Substitutions in a minibinder against a macroglobulin domain-containing protein

Target, from a Marinimicrobia bacterium macroglobulin domain-containing protein: MSVFTLFSIFLLSSEPADTIEKLPVENFLETVRIIHHPEEIMFQGRVYDLELFVHFPEDSLESVSLFIRTDTTSRYQEIPMKLNRGRYSVRYDPAVFPGLLLQYFFVVRLKDYSIFATPINNNGVIQPVIHKLINPVEYYKKEF

Starting 65-residue minibinder: MSKFEKELNEFLEAFKKRLADRGLVFTDRIEEKAKEAFKLLFGPNGNSPEEIVDLVIMILKNEFQ

The two are predicted to dock like this:
Amino acid sequence: MSVFTLFSIFLLSSEPADTIEKLPVENFLETVRIIHHPEEIMFQGRVYDLELFVHFPEDSLESVSLFIRTDTTSRYQEIPMKLNRGRYSVRYDPAVFPGLLLQYFFVVRLKDYSIFATPINNNGVIQPVIHKLINPVEYYKKEF
Amino acid sequence: MSKFEKELNEFLEAFKKRLADRGLVFTDRIEEKAKEAFKLLFGPNGNSPEEIVDLVIMILKNEFQ
Repeated sequence: MSVFTLFSIFLLSSEPADTIEKLPVENFLETVRIIHHPEEIMFQGRVYDLELFVHFPEDSLESVSLFIRTDTTSRYQEIPMKLNRGRYSVRYDPAVFPGLLLQYFFVVRLKDYSIFATPINNNGVIQPVIHKLINPVEYYKKEF
Repeated sequence: MSKFEKELNEFLEAFKKRLADRGLVFTDRIEEKAKEAFKLLFGPNGNSPEEIVDLVIMILKNEFQ
């Protein structure tokens, strides 16, 4: 990377407003720096840990939050996540979040006022993880 | 005006009204953060206009201190 090519940093810091105004800025608030691996199946009545890997320095973080709702609660609730053994987590307990349809996403706020979220679709918009909670009796009946 | 800009303006008006109803101040900083948060939520994802305002207020809750 050449020194004069690095003066493109000035271009980033002085961002031309007219260029941004003409084109919708792609909302790349998705980043490989925050990663969630959803369960393939979630069963009714079971507890799960909802985890997020966050690859920002801890001292740059303002907050790491889960946003969660169910079909019996129409509004999202924001739950702070705790760092445990290299990952942020929140316990999903169906006694606390009753319902049959679970929706959630994550928001990471940095001290520099950046906001990141996951999952993000190809248009840069939050795409919540959606689970229809499976009745284990019906599920294992098919296996027999 | 693009669909995004039209919906952003409608969002900002609803957001300002919700802040005023709650006695909260709408500053230039809060406006810029609200636009940032709206970009995360804009699209065909099934979020209602009221839900987007609610989510932005939640996402920005520390800015209202």

The site combined hydrophobic target strand residues, including F67 and I115, with loop residues Y76 and I126 and the charged R69, R75, E78 and R109. The binder met it with helices 2 and 3 and their connecting loop. All structures and changes in binding were computed, and none was confirmed by measurement. Each design was made from, and compared with, the best so far, termed the incumbent.

L41Y replaced a helix 2 leucine that grazed target V125 and I126. Binding was expected to be far weaker than that of the starting design. No reliable pose emerged, possibly because the larger, more polar tyrosine did not fit beside this target loop.

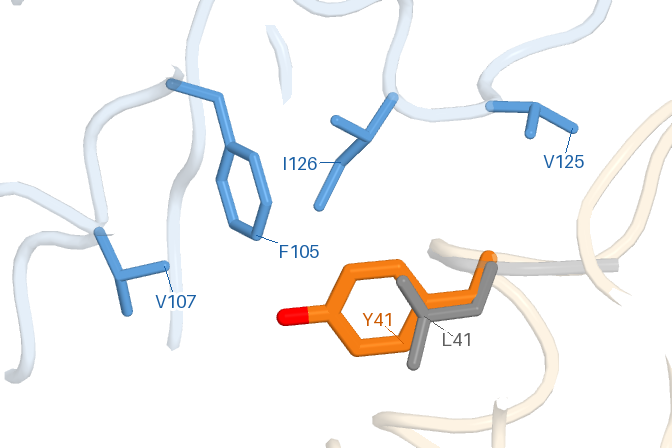
L41Y laid onto the earlier pose, with the old side chain gray, the new one orange and target F105, V107, V125 and I126 blue. The close-ups each come from a single predicted structure, whose polar contacts are dashed; the description keeps to bonds found in a majority of the models.

N47L changed a binder loop residue that had no persistent target contact. In silico, it raised affinity greatly, and this design became the incumbent. L47 lightly touched target R69 and Y76, while binder L41 gained packing against target I126, and binder L55 against target F105. The leucine may have helped mainly by seating its hydrophobic neighbours better.

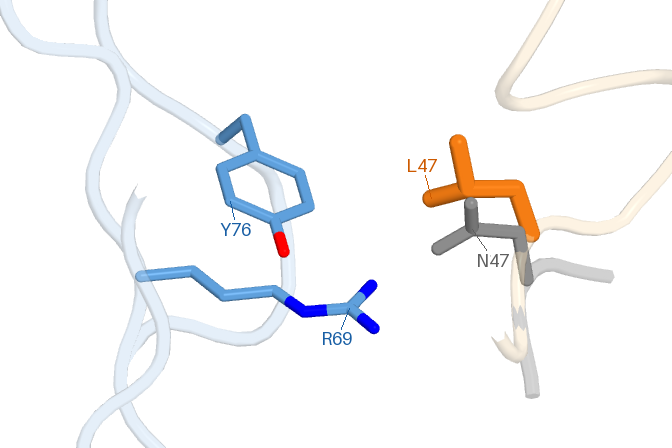
N47L with target R69 and Y76.

M58S shortened a helix 3 side chain that lay against target F67 and Y76. Introducing it kept predicted affinity about level, and the incumbent stayed. In a shifted pose, S58 hydrogen-bonded to target R109, while binder E51 lost its salt bridge to target R69. The new polar contacts may have offset the losses.

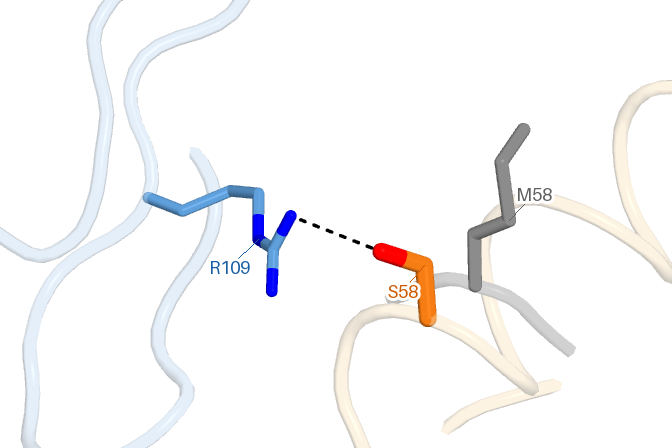
M58S with target R109, the old binder laid onto the new pose.

D54K reversed a helix 3 charge that was paired with target R75. The variant was predicted to bind far less tightly than the incumbent. K54 found no lasting partner and the pose moved, taking binder L55 off target F67. A lysine would repel the arginine that aspartate had attracted, which probably explained the loss.

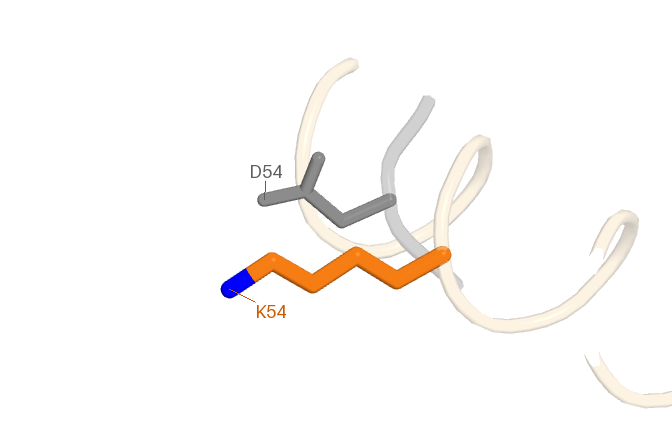
D54K, the old binder laid onto the new pose, with no target residue near enough to draw.

L40W/L41S/E51L/L55N altered both contacting helices. Binder L40 and L41 had rested on target I126, E51 had paired with target R69, and L55 had covered target F67, Y76 and F105. In this mutant, computed binding was greatly diminished. The binder could not be placed with confidence. Lost hydrophobic and ionic contacts were a plausible cause, but no substitution could be singled out.

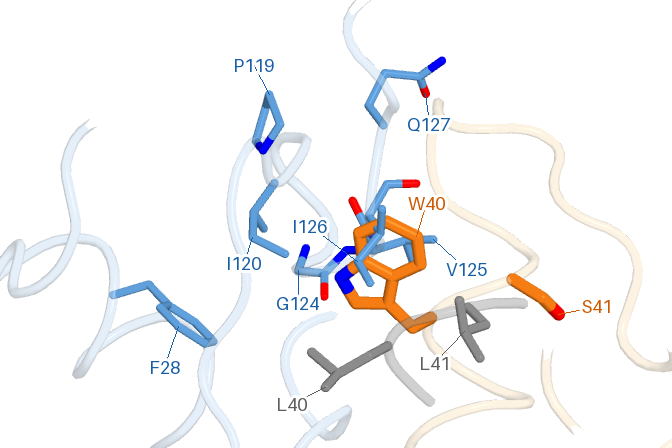
L40W/L41S laid onto the earlier pose, with target residues including I120, V125 and I126.

K33N replaced a helix 2 lysine that hydrogen-bonded to the backbone of target Y113. Expected binding was much weaker than the incumbent's. N33 still lay against Y113 but lacked the hydrogen bond, perhaps because asparagine was too short to make it.

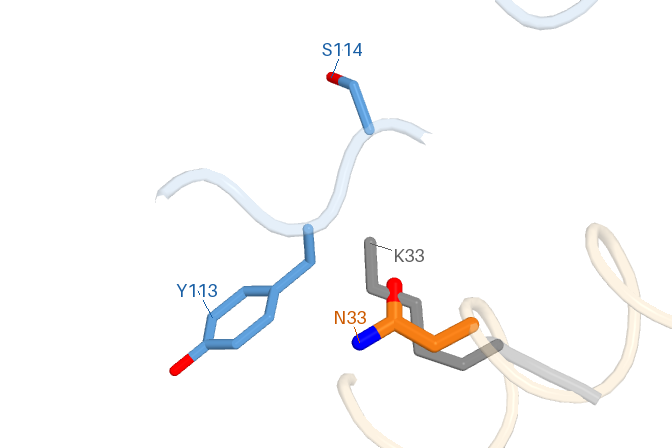
K33N with target Y113 and S114.

L60R put a charge on helix 3 where leucine had brushed target I115. In silico, affinity fell sharply. R60 held no target contact, and the pose shifted, bringing binder R18 near the like-charged target R75 and removing contacts with target Y113 and I126. The leucine may have helped hold the helices in place.

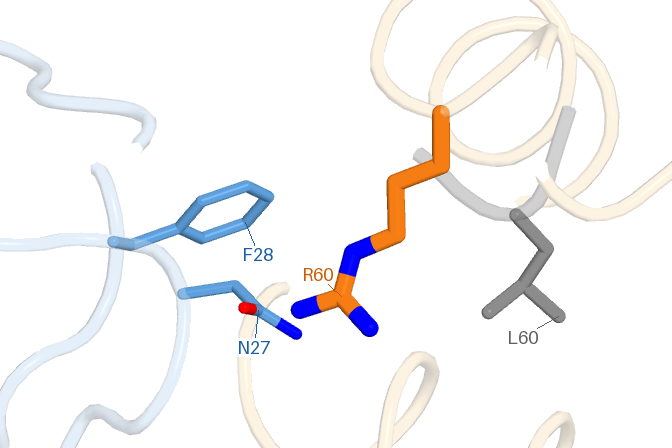
L60R with target N27 and F28, the old binder laid onto the new pose.

E63K reversed the charge of a helix 3 residue that leaned on target Y113. Introducing it lowered predicted affinity greatly. K63 kept that contact, but the binder moved and its L55 left target Y76. A positive charge was probably unwelcome near target R109 and K111.

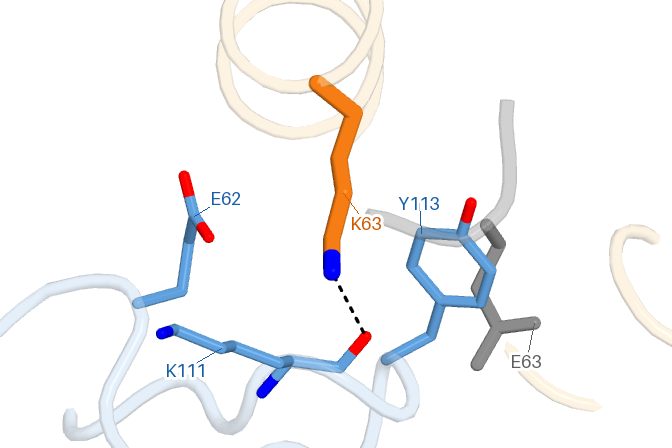
E63K with target E62, K111 and Y113, the old binder laid onto the new pose.

K39W enlarged a helix 2 residue that skimmed target G124 and V125. The variant was modelled as binding less tightly than the incumbent. W39 made the same marginal contacts, so these did not explain the decline.

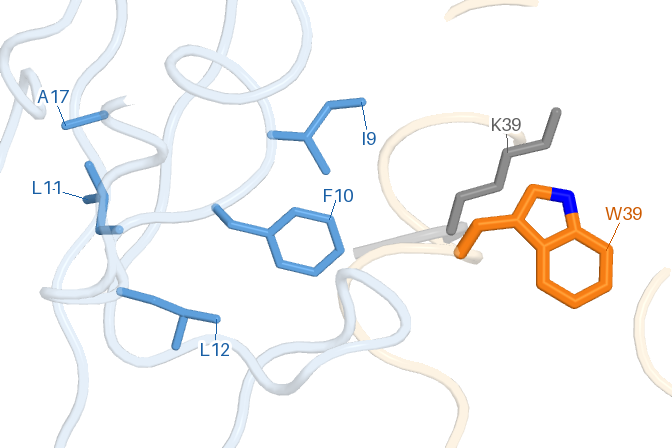
K39W with target I9, F10, L11, L12 and A17.

K35R exchanged basic residues at a helix 2 position without a regular target partner. Binding was expected to be on par with the incumbent's, and the substitution was not kept. R35 likewise stayed free of the target, consistent with a conservative change outside the interface.

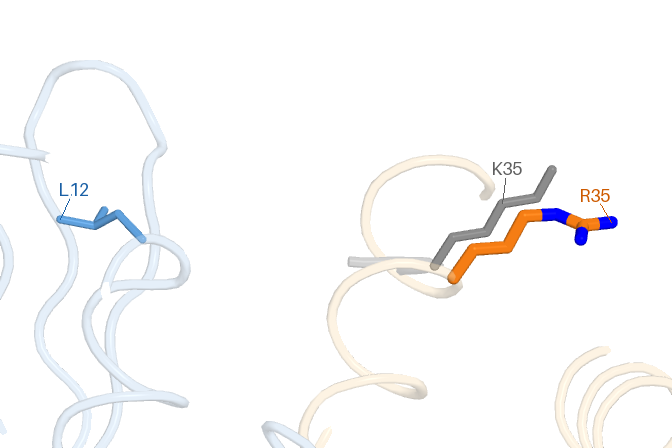
K35R with target L12.

E36L replaced a helix 2 glutamate that had no sustained target contact. In silico, it lowered affinity by a wide margin. L36 only grazed target P24, and in the altered pose binder K33 and E63 lost contacts with target Y113, as did binder L40 its packing on target I126. The leucine apparently displaced the binder for little return.

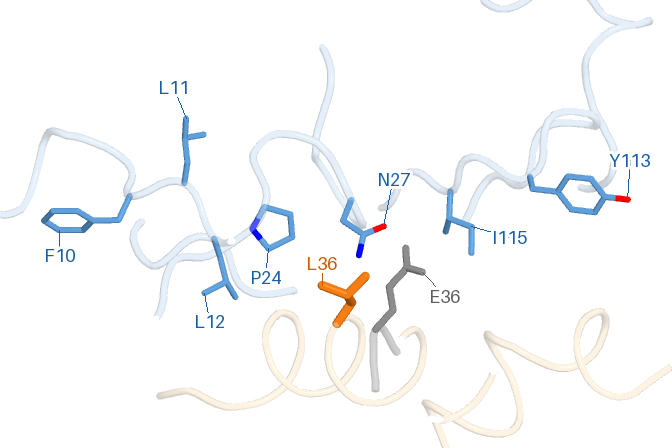
E36L with target residues including P24, Y113 and I115.

E51N removed the helix 3 charge that formed a salt bridge with target R69. Introducing it cut predicted affinity severely. No dependable pose was obtained. An acid may have been needed near target R69 and R75, although the M58S design had lost this particular bridge without penalty.

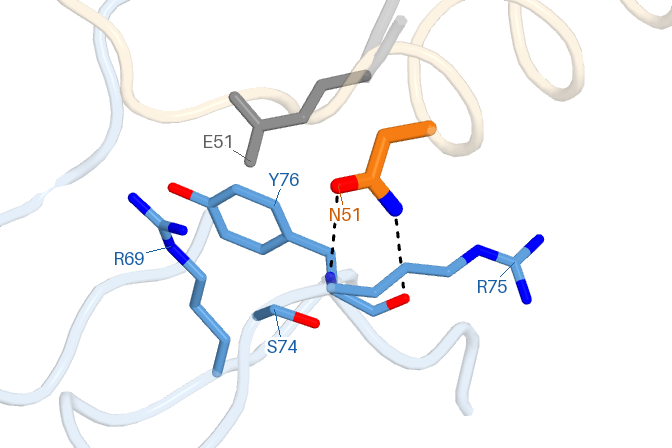
E51N with target R69, S74, R75 and Y76.

L55E placed an acid where helix 3 met target F67, Y76 and F105. The variant was predicted to bind much less tightly than the incumbent. In a changed pose, E55 still touched F67 and paired with target R109, but sat near the like-charged target E78. The salt bridge apparently could not repay that repulsion and the lost aromatic packing.

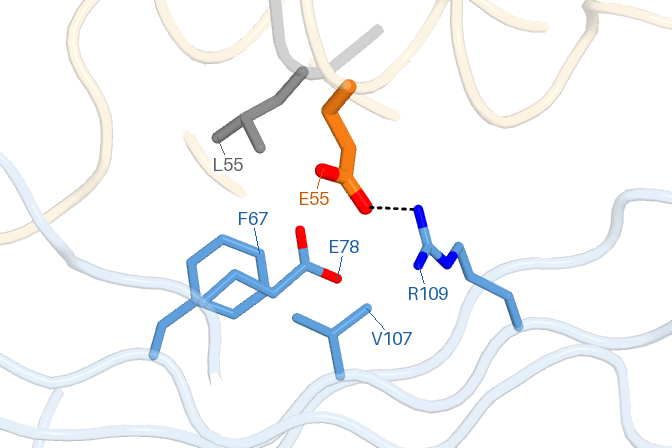
L55E with target F67, E78, V107 and R109, the old binder laid onto the new pose.

K35M/L55Y/M58N/K61N changed the non-contacting K35 along with helix 3, where L55 and M58 lay on target F67 and Y76, and K61 paired with target E78. In this mutant, modelled binding was diminished. The pose shifted, Y55 retained only F67, and the other new residues made no stable contact. A thinner helix 3 interface was the likely cause, though individual effects were not separable.

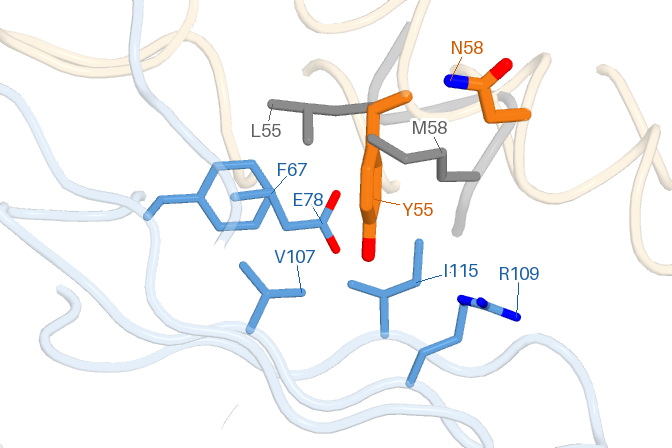
L55Y/M58N with target F67, E78, V107, R109 and I115, the old binder laid onto the new pose.

L40I altered a helix 2 residue that held target I126 through side-chain packing and a backbone-to-backbone hydrogen bond. Expected binding roughly matched the incumbent's, and leucine was retained. I40 preserved both interactions, suggesting that a similar aliphatic side chain sufficed. Binder K33 lost its hydrogen bond to target Y113 at no evident cost, so that bond alone probably did not explain the K33N result.

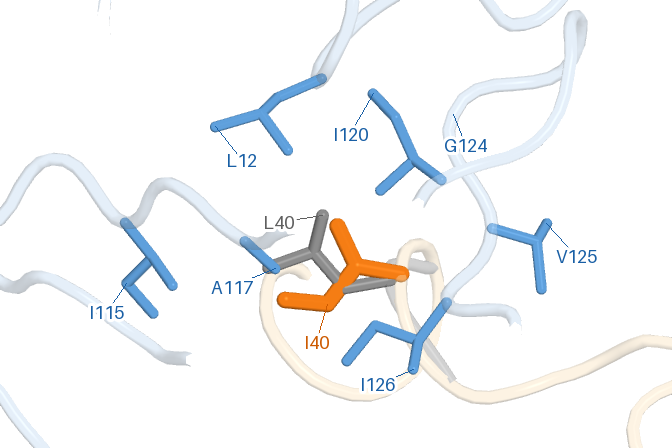
L40I with target residues including A117, I120 and I126.

K33R lengthened the helix 2 side chain that reached the backbone of target Y113. In silico, it raised affinity, and it joined N47L in the incumbent. R33 kept the hydrogen bond and also packed against Y113, while binder M58 gained contacts with target Q77 and E78. The broad guanidinium group probably allowed bonding and packing together.

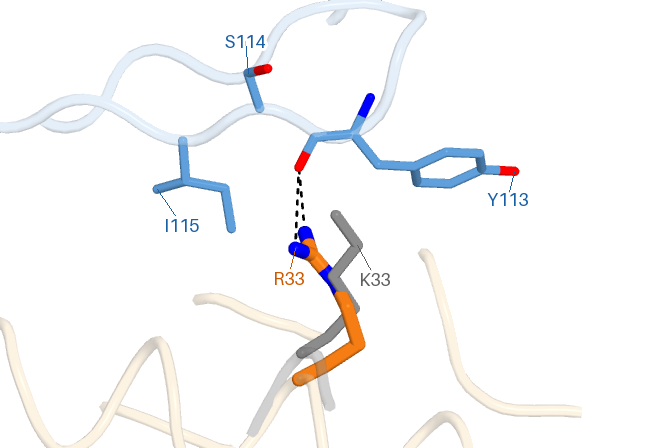
K33R with target Y113, S114 and I115.

P44V replaced a binder loop proline in slight contact with target Q127. Introducing it left predicted affinity about the same, and the incumbent stood. V44 settled against target I126 and P128, and binder E50 paired with target R75, but binder L41 and N45 lost contacts with I126. Gains and losses seemed to cancel.

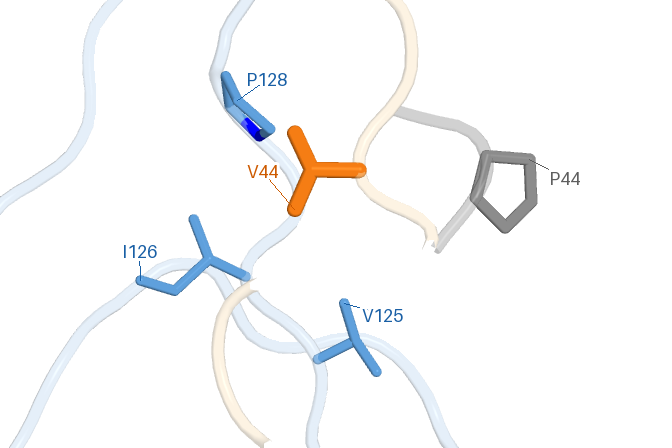
P44V with target V125, I126 and P128, the old binder laid onto the new pose.

E63D shortened the helix 3 acid resting on target Y113. The variant was predicted to bind about as well as the incumbent and was not adopted. D63 kept the contact. Taken with E63K, this suggested that charge mattered more than length.

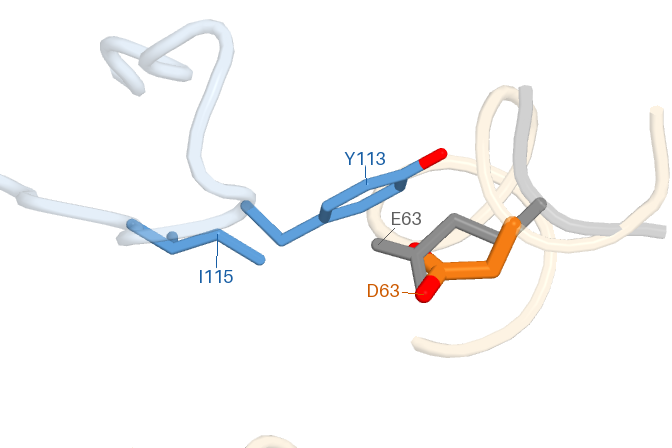
E63D with target Y113 and I115.

R33N/E36V/P44V/E63D spanned helix 2, the loop and helix 3. Binder R33 and E63 had engaged target Y113, P44 had brushed target Q127, and E36 had lacked a partner. In this mutant, computed binding was enhanced, making it the incumbent. V36 lay against target I115, V44 against target I126 and P128, and D63 formed a salt bridge with target R109 while staying on Y113. N33 made only glancing contacts, but binder R29 now reached target Y113, and binder N62 hydrogen-bonded to target E62.

No substitution could be credited alone. Singly, asparagine at 33 had been strongly disfavored, and P44V and E63D had been neutral. Binder R29 may have compensated for the shortened residue 33, and the compact valine at 36 may have fitted where leucine had not.

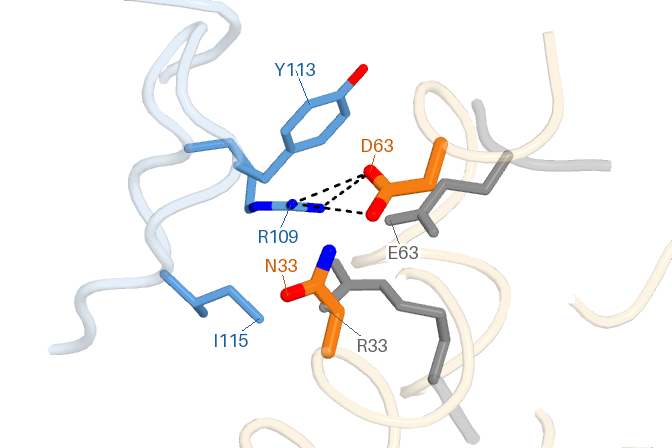
E63D/R33N with target R109, Y113 and I115.

This design, K33N/E36V/P44V/N47L/E63D relative to the start, was the best overall. It had a confidently modelled interface and was predicted to bind far better than the starting design.

Final sequence: MSKFEKELNEFLEAFKKRLADRGLVFTDRIEENAKVAFKLLFGVNGLSPEEIVDLVIMILKNDFQ

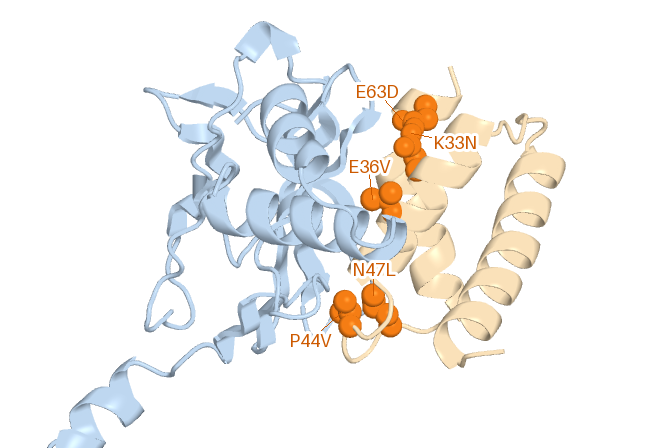
The final complex, with the target pale blue, the binder pale orange and side chains that differ from the start as orange spheres.

The predictions favored an aliphatic centre on the binder, with L55 and I59 over the target's F67 patch, leucine or isoleucine at 40 against target I126, and leucine at 47 beside target Y76. Around it they favored complementary charges: acids at binder 51 and 54 near target R69 and R75, and an acid at 63 near target R109. Binder K61 remained paired with target E78 but was never tested alone. Valines at binder 36 and 44 extended the hydrophobic contact in the best combination, while 58 tolerated serine and the preference at 33 depended on context. The predictions argued against positive charge at binder 54, 60 or 63, an acid at 55, asparagine at 51, leucine alone at 36, and bulky aromatics at 39 or 41, even where the original residue had scarcely met the target.